# Designing an antibody Fv against an HNH domain-containing protein

The target is an HNH domain-containing protein from Microbacteriaceae, possibly a single domain of it: MAGRDKSTKARQFRADMKAIWQAINQACGICGQATIDWDAPPNQPDSFELDHIHPLVRRPDLEFEPSNVRPSHHRCNRSRGAGRPMAVVGETSEAW

Starting Fv, numbered sequentially along each chain: VH: EVQLVESGGGLIQPGGSLRLSCAASGLDFGLNYMSWVRQAPGKGLEWVSVISPLGSTDYADSVKGRFTISRDNSKNTLYLQMNSLRAEDTAVYYCARLGFGTSSWGQGTLVTVSS VL: DIQMTQSPSSLSASVGDRVTITCQASQDISDDLNWYQQKPGKAPKLLIYDASRLQTGVPSRFSGSGSGTDFTFTISSLQPEDIATYYCQQDYSDSYTFGQGTRLEIK

Predicted starting complex, target first:
Amino acid sequence: MAGRDKSTKARQFRADMKAIWQAINQACGICGQATIDWDAPPNQPDSFELDHIHPLVRRPDLEFEPSNVRPSHHRCNRSRGAGRPMAVVGETSEAW
Amino acid sequence: EVQLVESGGGLIQPGGSLRLSCAASGLDFGLNYMSWVRQAPGKGLEWVSVISPLGSTDYADSVKGRFTISRDNSKNTLYLQMNSLRAEDTAVYYCARLGFGTSSWGQGTLVTVSS
Amino acid sequence: DIQMTQSPSSLSASVGDRVTITCQASQDISDDLNWYQQKPGKAPKLLIYDASRLQTGVPSRFSGSGSGTDFTFTISSLQPEDIATYYCQQDYSDSYTFGQGTRLEIK
């Protein structure tokens, strides 16, 4: 099956966690600010992203463990990993 | 490690009521889907009910309207209120954390519905 | 609700045989299908989740495959300790329905 973000299970888990965190206005787990725009469309700077504390590539067994997830701003999620400008080829540091 | 311990089973007459409890430890209880599954003597597994982290519930058709699942997150305890019991409700009742690639089960508690 | 139909309902095989059990869902459930082993007097034990993923600590002779509506569970070389009843179970919906079970015996 292509990509877990398309499964009914993954969508249900994401929606459940979002609802729980939204109810307490949980702070972004990356920057610590309680400024996530829970009603924003996806891929806006302050929109909600579900972030896996231990990445799925290393710990796929923890995909649906509530203790392994945190909310984040889309921009914070992008800047930490997916949003890096240009790949740093050959680097083995934490900047990956 | 997840531990689930059921209690409250026993002998009851048809039409009676019984409340099952399940004490949970080793998990973020309020953030997990919790289920009751039963197994009549010599028969297969039958899912009975589920409660979501947000409190939504669902029931097998065979128990709908008679059984109520609930949870108390401050006590890490899952409940099944069983009313209007029938002979066909006789089973071992398991508390379980199911779904999302997980499977944790208690040892079961026997409910016998007999005159 | 989603109905799960297992086949066969019982089966007898020799040590070393390849054993195959099938499960059919009444609707497309993607890969949201689990396989359980249950021995008498014990709670069920998860062997396979998400149709094909082997649970930690489960011997590699157990495997699963399929997606959509048709799923297969295989024991590549039957061992004496594999005497049990096997169940498929869907977790595509919150109703978590089980197949009726397959009783496996060693002849």
């Amino acid at each position: 099956m292509a990509g877990r973000d398309k499964s009914t299970k993954a969508r249900q888990f994401r929606a459940d966690m979002k609802a729980i965190w939204q109810a307490i206005n949980q702070a972004c787990g990356i920057c610590g600010q309680a400024t996530i725009d829970w009603d924003a469309p996806p891929n806006q700077p302050d929109s909600f992203e579900l972030d896996h504390i231990h990445p799925l590539v290393r710990r796929p067994d923890l995909e649906f463990e509530p203790s392994n997830v945190r909310p984040s701003h889309h921009r914070c999620n992008r800047s930490r990993g997916a949003g890096r400008p240009m790949a740093v080829v050959g680097e083995t540091s934490e900047a990956w | 490690e997840v531990q689930l311990v059921e209690s409250g089973g026993g002998l009851i007459q048809p039409g009676g009521s019984l409340r099952l409890s399940c004490a949970a430890s080793g998990l973020d209880f309020g953030l997990n889907y919790m289920s009751w599954v039963r197994q009549a003597p010599g028969k297969g597994l039958e899912w009975v009910s589920v409660i979501s982290p947000l409190g939504s519930t669902d029931y097998a058709d065979s128990v709908k309207g008679r059984f109520t699942i609930s949870r108390d997150n401050s006590k890490n305890t899952l409940y099944l209120q069983m009313n209007s019991l029938r002979a066909e409700d006789t089973a071992v009742y398991y508390c379980a954390r199911l779904g999302f690639g997980t499977s944790s089960w208690g040892q079961g508690t026997l409910v016998t519905v007999s005159s | 609700d989603i109905q799960m139909t297992q086949s066969p309902s019982s089966l007898s095989a020799s040590v070393g045989d390849r054993v195959t059990i099938t499960c059919q869902a009444s609707q497309d459930i993607s890969d949201d299908l689990n396989w359980y082993q249950q021995k008498p007097g014990k709670a069920p034990k998860l062997l396979i989740y998400d149709a094909s993923r082997l649970q930690t600590g489960v011997p590699s002779r157990f495997s699963g495959s399929g997606s959509g509506t048709d799923f297969t569970f295989t024991i590549s070389s039957l061992q004496p300790e594999d005497i049990a009843t096997y169940y498929c179970q869907q977790d595509y919906s919150d109703s978590y329905t089980f197949g009726q079970g397959t009783r496996l015996e060693i002849k």

All structures here are computer models, and every binding outcome is predicted from them rather than measured.

## CDR-H1, CDR-H3 and the VL loops

Q: Is VH D28E with VL S30V an upgrade over the reference, the best design so far?

A: No, it's a predicted downgrade. VH D28 only grazes target S67, and VL S30 has no stable contact. The mutant can't be placed reliably on the target, so contacts offer no explanation.

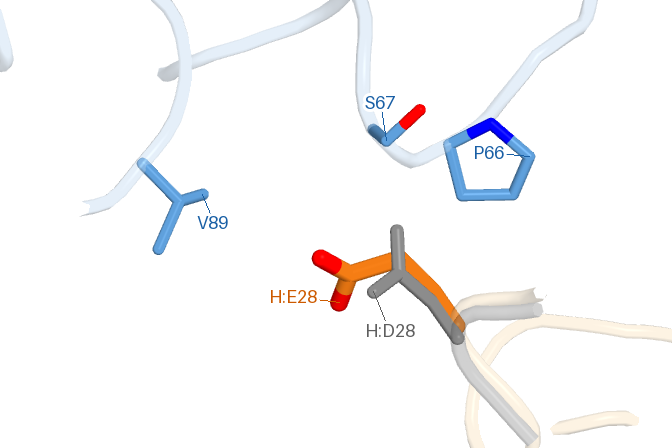
VH D28E near target P66, S67 and V89, with the old side chain gray, the new one orange and target residues blue. Dashes in these pictures mark polar contacts in a single prediction; a bond that most other predictions lack is treated as absent in the text.

Q: Could you tell me whether VH G101N improves affinity?

A: Yes, predicted affinity improves greatly. The CDR-H3 glycine makes no lasting contact, whereas asparagine hydrogen-bonds to target K9 and rests against target F64. A small, neutral amide seems to suit this spot between a charge and a ring. This mutant becomes the reference.

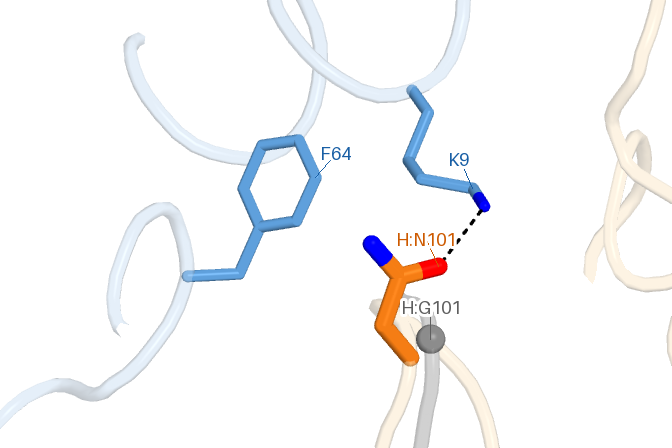
VH G101N with target K9 and F64.

Q: Should VL T56R/D94Q be avoided?

A: No, it boosts predicted binding, and both swaps are kept. Neither position, in CDR-L2 and CDR-L3 respectively, holds a steady contact before or after, so the gain is unexplained.

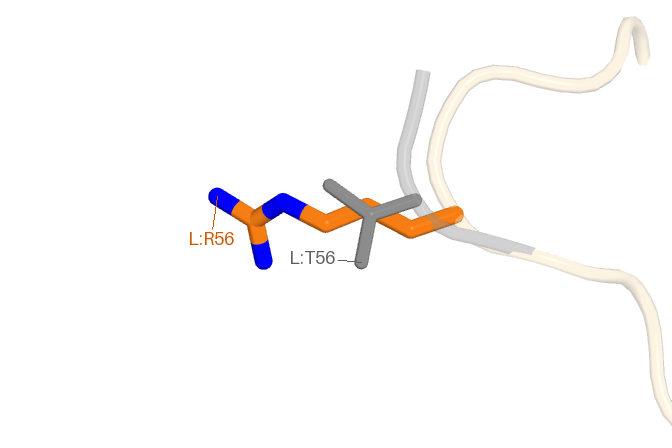
VL T56R, with no target residue close enough to draw.

## Around target F64, E65 and P66

Q: Is VH L31I/R97Y an upgrade?

A: No, it's a large predicted downgrade. In CDR-H1, L31 lies against target I20 and P66, while isoleucine reaches only P66. In CDR-H3, tyrosine replaces the salt bridge from R97 to target E65 with a hydrogen bond and packing. The binder shifts, and VH N101 lets go of target K9 and F64. Losing the charge pair may matter, but either swap could be responsible.

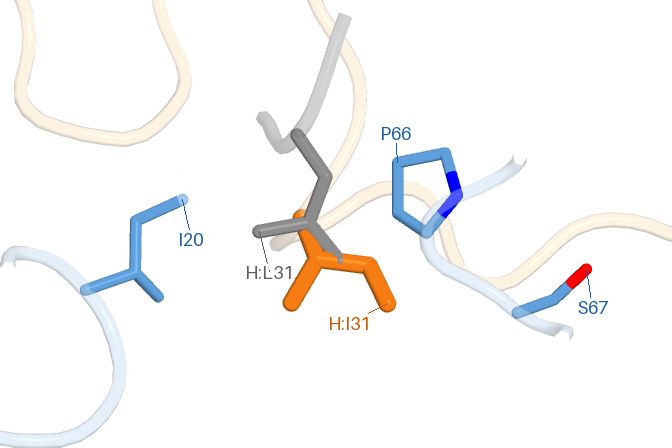
VH L31I with target I20, P66 and S67.

Q: Does VH F100L improve affinity?

A: No, predicted affinity drops. The CDR-H3 phenylalanine nestles among target K9, Q12, F13 and F64. Leucine keeps all but Q12 and may fit this surface less comfortably.

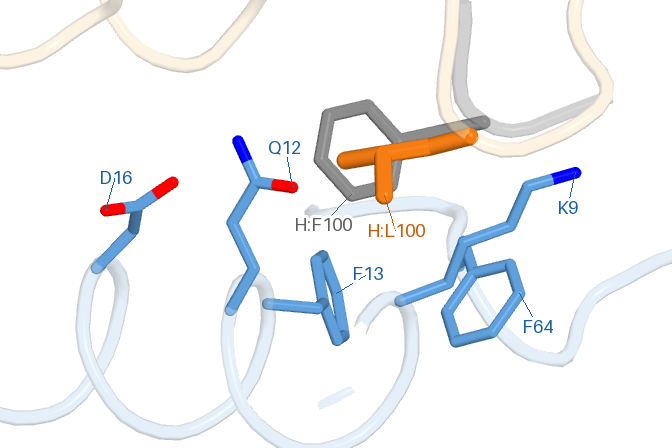
VH F100L with target K9, Q12, F13, D16 and F64.

Q: Should VH N32S with VL R53Y be avoided?

A: Yes, predicted binding drops. Serine gives up the faint touch of VH N32 on target P66. Tyrosine removes the positive charge that VL R53 holds near target R4, but makes no contact itself. Easing that repulsion might be expected to help, so the contacts explain little.

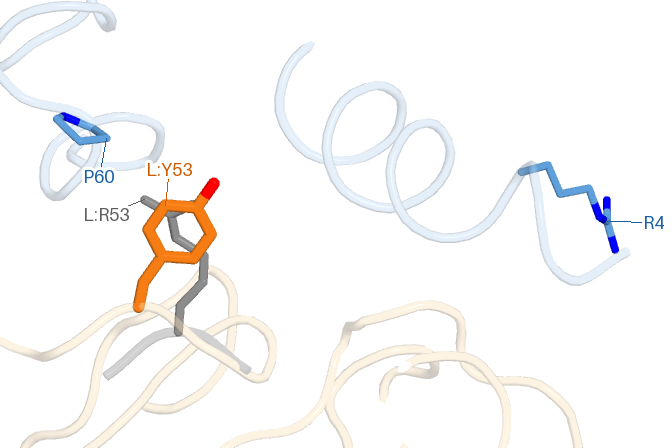
VL R53Y with target R4 and P60.

Q: Is VH F100A an upgrade over the reference?

A: No, it's a sideways move in the prediction. Alanine sheds the ring's packing and just brushes target F64. Meanwhile VH N32 settles against target P66, and VH N101 reaches target D61 and the P60 backbone. These contacts may compensate, so side-chain size alone doesn't explain this position. The reference keeps F100.

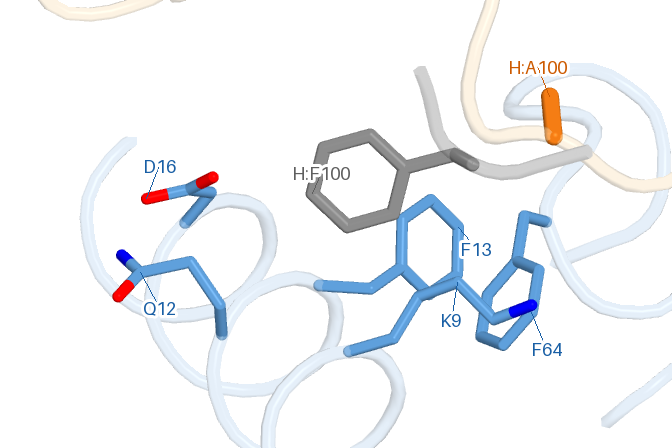
VH F100A with target K9, Q12, F13, D16 and F64.

Q: Would you say VH L31Y with VL R53E improves affinity?

A: No, predicted affinity is steady. Tyrosine keeps target I20 and P66 and adds M17. Glutamate removes the like charge near target R4 without forming a salt bridge. Neither swap is carried forward.

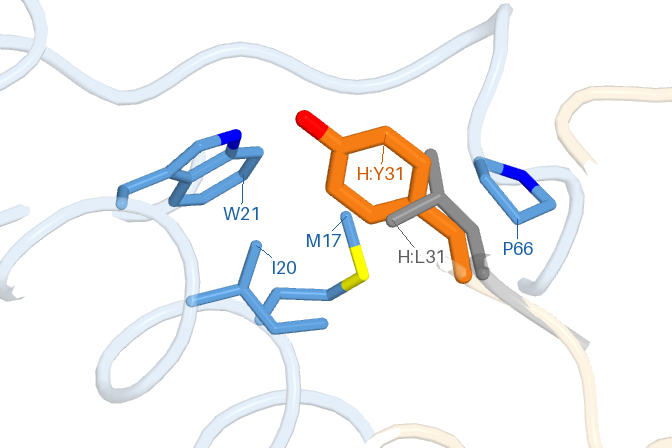
VH L31Y with target M17, I20, W21 and P66.

## The charged contacts at target K9 and E65

Q: Should VH R97H with VL D91N be avoided?

A: Yes, predicted binding drops sharply. Both salt bridges, VH R97 to target E65 and VL D91 to target K9, become hydrogen bonds. The binder also shifts, losing packing on target Q12, D16 and A19. Full charges probably anchor it better, though the two losses can't be weighed separately.

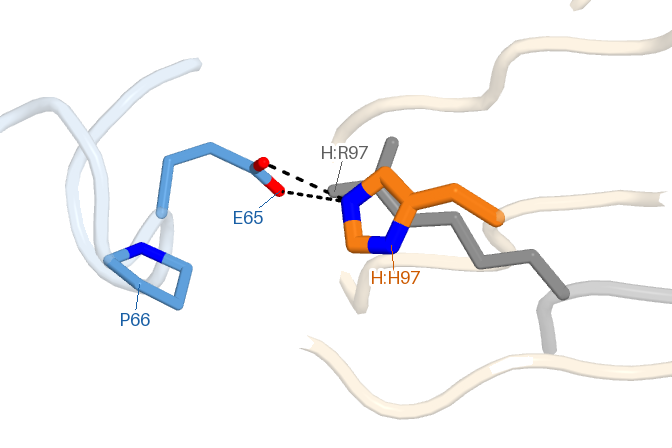
VH R97H with target E65 and P66.

Q: Is VL D91Y/Y92H an upgrade?

A: No, it's a large predicted downgrade. In the reference's CDR-L3, D91 pairs with target K9 and Y92 skims target T8. The mutant has no trustworthy placement. Trading an acid for a bulky ring beside the lysine is a plausible cause, but the swap at 92 may contribute.

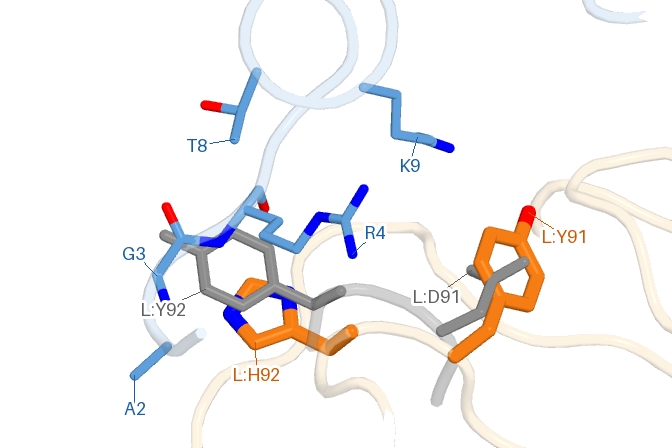
VL D91Y/Y92H with target A2, G3, R4, T8 and K9.

## The aromatic side chains

Q: Can you tell me whether VH Y33A/F100W improves affinity?

A: No, predicted affinity falls steeply. VH Y33 both hydrogen-bonds to target D16 and packs against it, and alanine does neither. Tryptophan keeps the phenylalanine's partners, but neighbouring VH N101 loses its bond to target K9. The missing tyrosine, the larger ring or both could be costly.

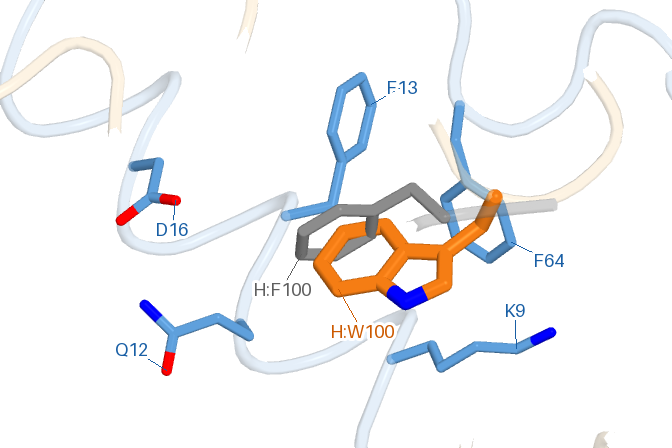
VH F100W with target K9, Q12, F13, D16 and F64.

Q: Should VH F100L with VL Q94D be avoided?

A: Yes, predicted binding drops. This time leucine retains target K9, Q12, F13 and F64. The restored aspartate comes just within reach of target Q12, and VH Y33 gains a hydrogen bond to that residue. The result resembles F100L alone, so lost contact with Q12 is unlikely to be leucine's whole problem.

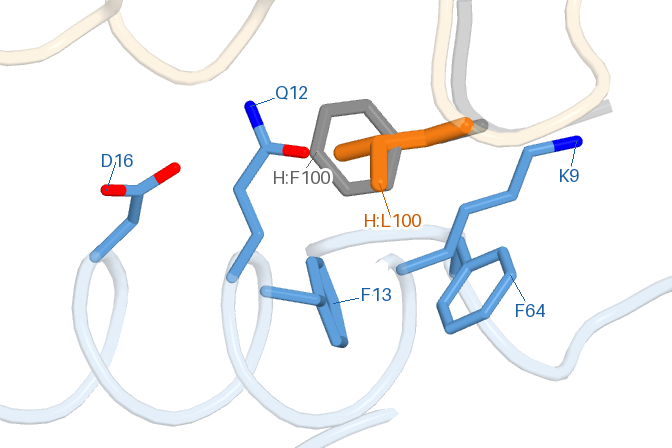
VH F100L with target K9, Q12, F13, D16 and F64.

Q: Is VH F29V with VL Y49F an upgrade?

A: Yes, it's a predicted upgrade, and the new reference. Neither CDR-H1 position 29 nor VL framework position 49 contacts the target steadily, before or after. Elsewhere, VH N32 now leans on target P66, while VL D32 loses some packing on target K9. The benefit may be indirect, through how the loops sit, and can't be assigned to one swap.

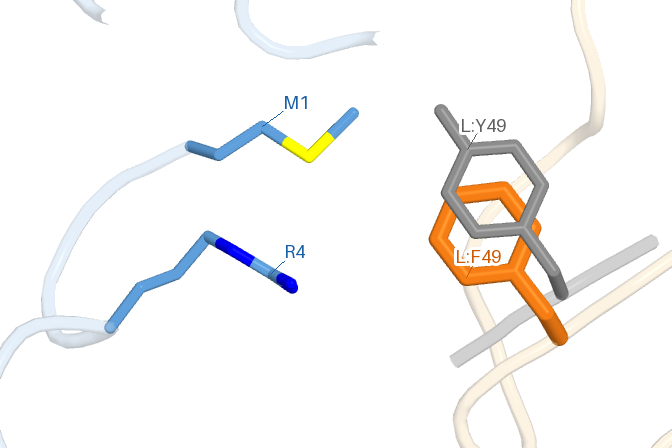
VL Y49F with target M1 and R4.

Q: Does VH S56T/F100L improve affinity?

A: No, predicted affinity drops. Position 56 in CDR-H2 stays clear of the target, while leucine keeps target K9 and F64 but loses Q12 and F13. The binder shifts, and VH L54 takes over from VH Y33 in packing on target D16. The decline matches the earlier F100L mutants.

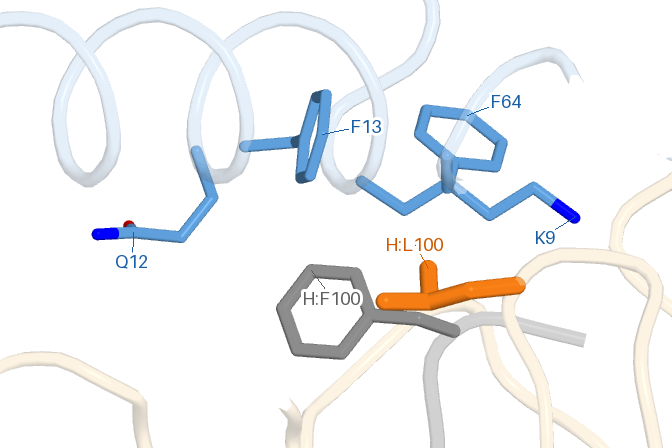
VH F100L with target K9, Q12, F13 and F64.

## The VH loops along the target's helical face

Q: Should VH L31Y on its own be avoided?

A: Not necessarily; it's predicted to be neutral. Tyrosine again adds target M17 to I20 and P66. This hydrophobic patch apparently has room for a ring without rewarding it, and the reference keeps leucine.

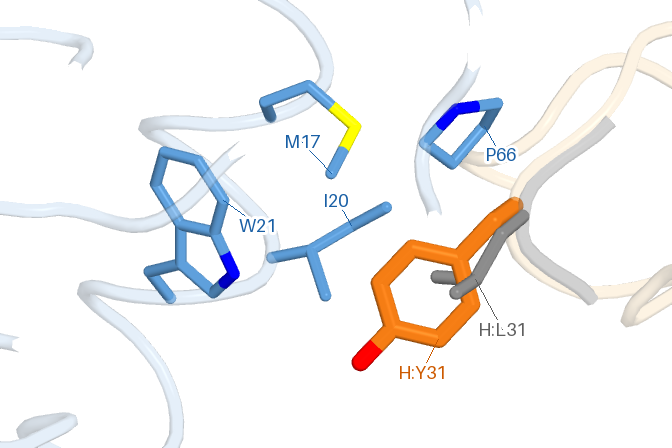
VH L31Y with target M17, I20, W21 and P66.

Q: Is VH L31T/N101D an upgrade?

A: No, it's a large predicted downgrade. Threonine still touches target I20 and P66, though VH L54 loses I20. Aspartate stays against target F64 and turns the hydrogen bond to target K9 into a salt bridge. That lysine already has acidic partners in VL, so another acid may crowd like charges together. The smaller, more polar threonine could also be responsible.

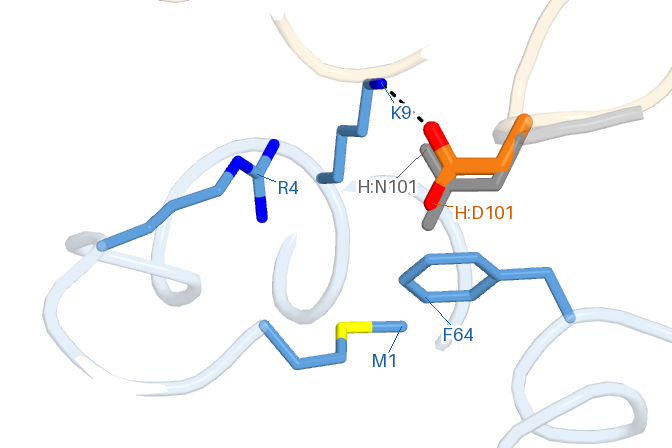
VH N101D with target M1, R4, K9 and F64.

Q: Could you tell me whether VH F100Y improves affinity?

A: No, predicted affinity drops. Tyrosine keeps the ring's packing and adds hydrogen bonds to target D16 and the backbone of target Q12 and F13. Burying a hydroxyl may cost more than those bonds return, but the contacts don't show why.

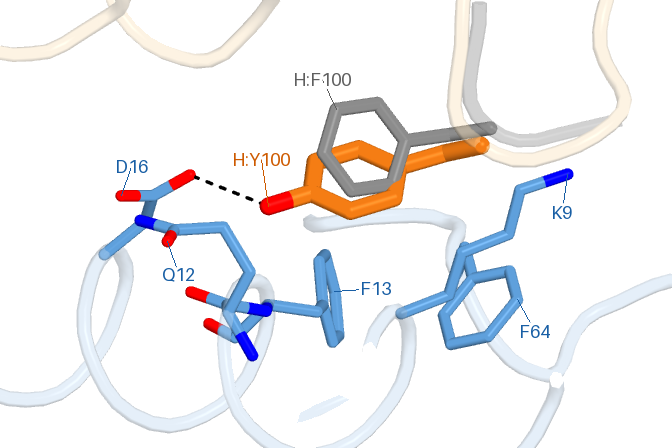
VH F100Y with target K9, Q12, F13, D16 and F64.

Q: Should VH Y33H/P53G be avoided?

A: Yes, predicted binding drops sharply. The shorter histidine hardly reaches target D16, losing the tyrosine's hydrogen bond and packing. In CDR-H2, P53 lightly touches target D16 and I20, and glycine only I20. As with Y33A, losing the tyrosine's hold on D16 is a likely factor, though glycine may also loosen its loop.

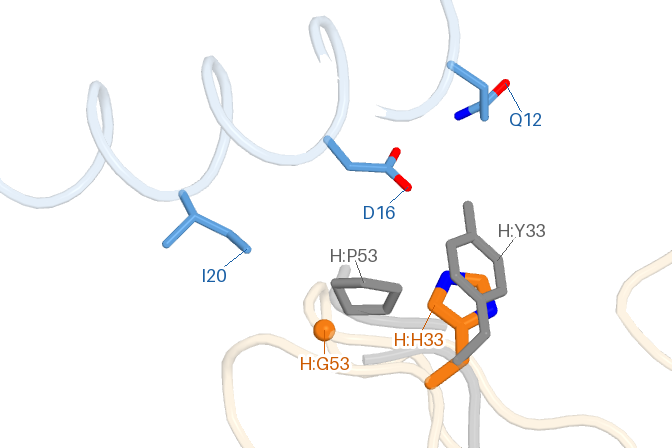
VH Y33H/P53G with target Q12, D16 and I20.

## What this target wants

The best design carries VH F29V/G101N and VL Y49F/T56R/D94Q. It has a confidently modelled interface and is predicted to bind far better than the start.

Its sequence: VH: EVQLVESGGGLIQPGGSLRLSCAASGLDVGLNYMSWVRQAPGKGLEWVSVISPLGSTDYADSVKGRFTISRDNSKNTLYLQMNSLRAEDTAVYYCARLGFNTSSWGQGTLVTVSS VL: DIQMTQSPSSLSASVGDRVTITCQASQDISDDLNWYQQKPGKAPKLLIFDASRLQRGVPSRFSGSGSGTDFTFTISSLQPEDIATYYCQQDYSQSYTFGQGTRLEIK

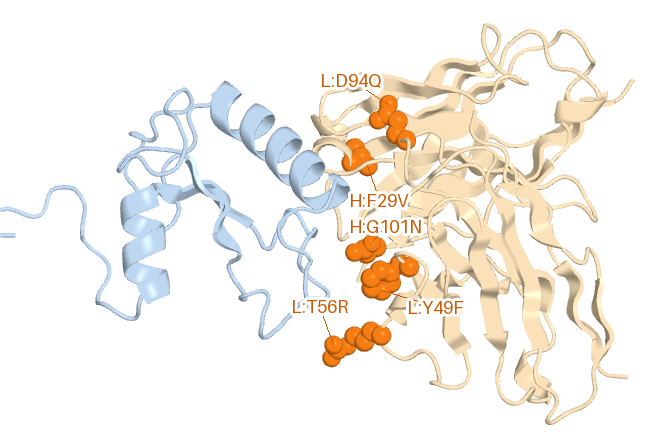
The whole final complex, with the target pale blue, the binder pale orange and side chains that differ from the start as orange spheres.

The predictions favor surrounding target K9 with the acids VL D32, D50 and D91, plus a neutral amide at VH 101 that also rests on target F64. That asparagine is the only gain traced to a single swap. They also favor VH R97 opposite target E65 and VH Y33 against target D16, although these positions, like VL 91, change only in double mutants.

Hydrophobic side chains complete the interface, with VH L31 on target I20 and P66 and VH L54 on target A19 and I20. Tyrosine does about as well at VH 31. VH F100 sits among target K9, Q12, F13 and F64, where alanine roughly matches it but leucine and tyrosine fall short.

The predictions argue against neutralizing the salt bridges at VH 97 and VL 91, shortening VH Y33 and, tentatively, placing an acid at VH 101. Removing the like charge at VL R53 shows no benefit, and extra contacts alone are no assurance of better predicted binding.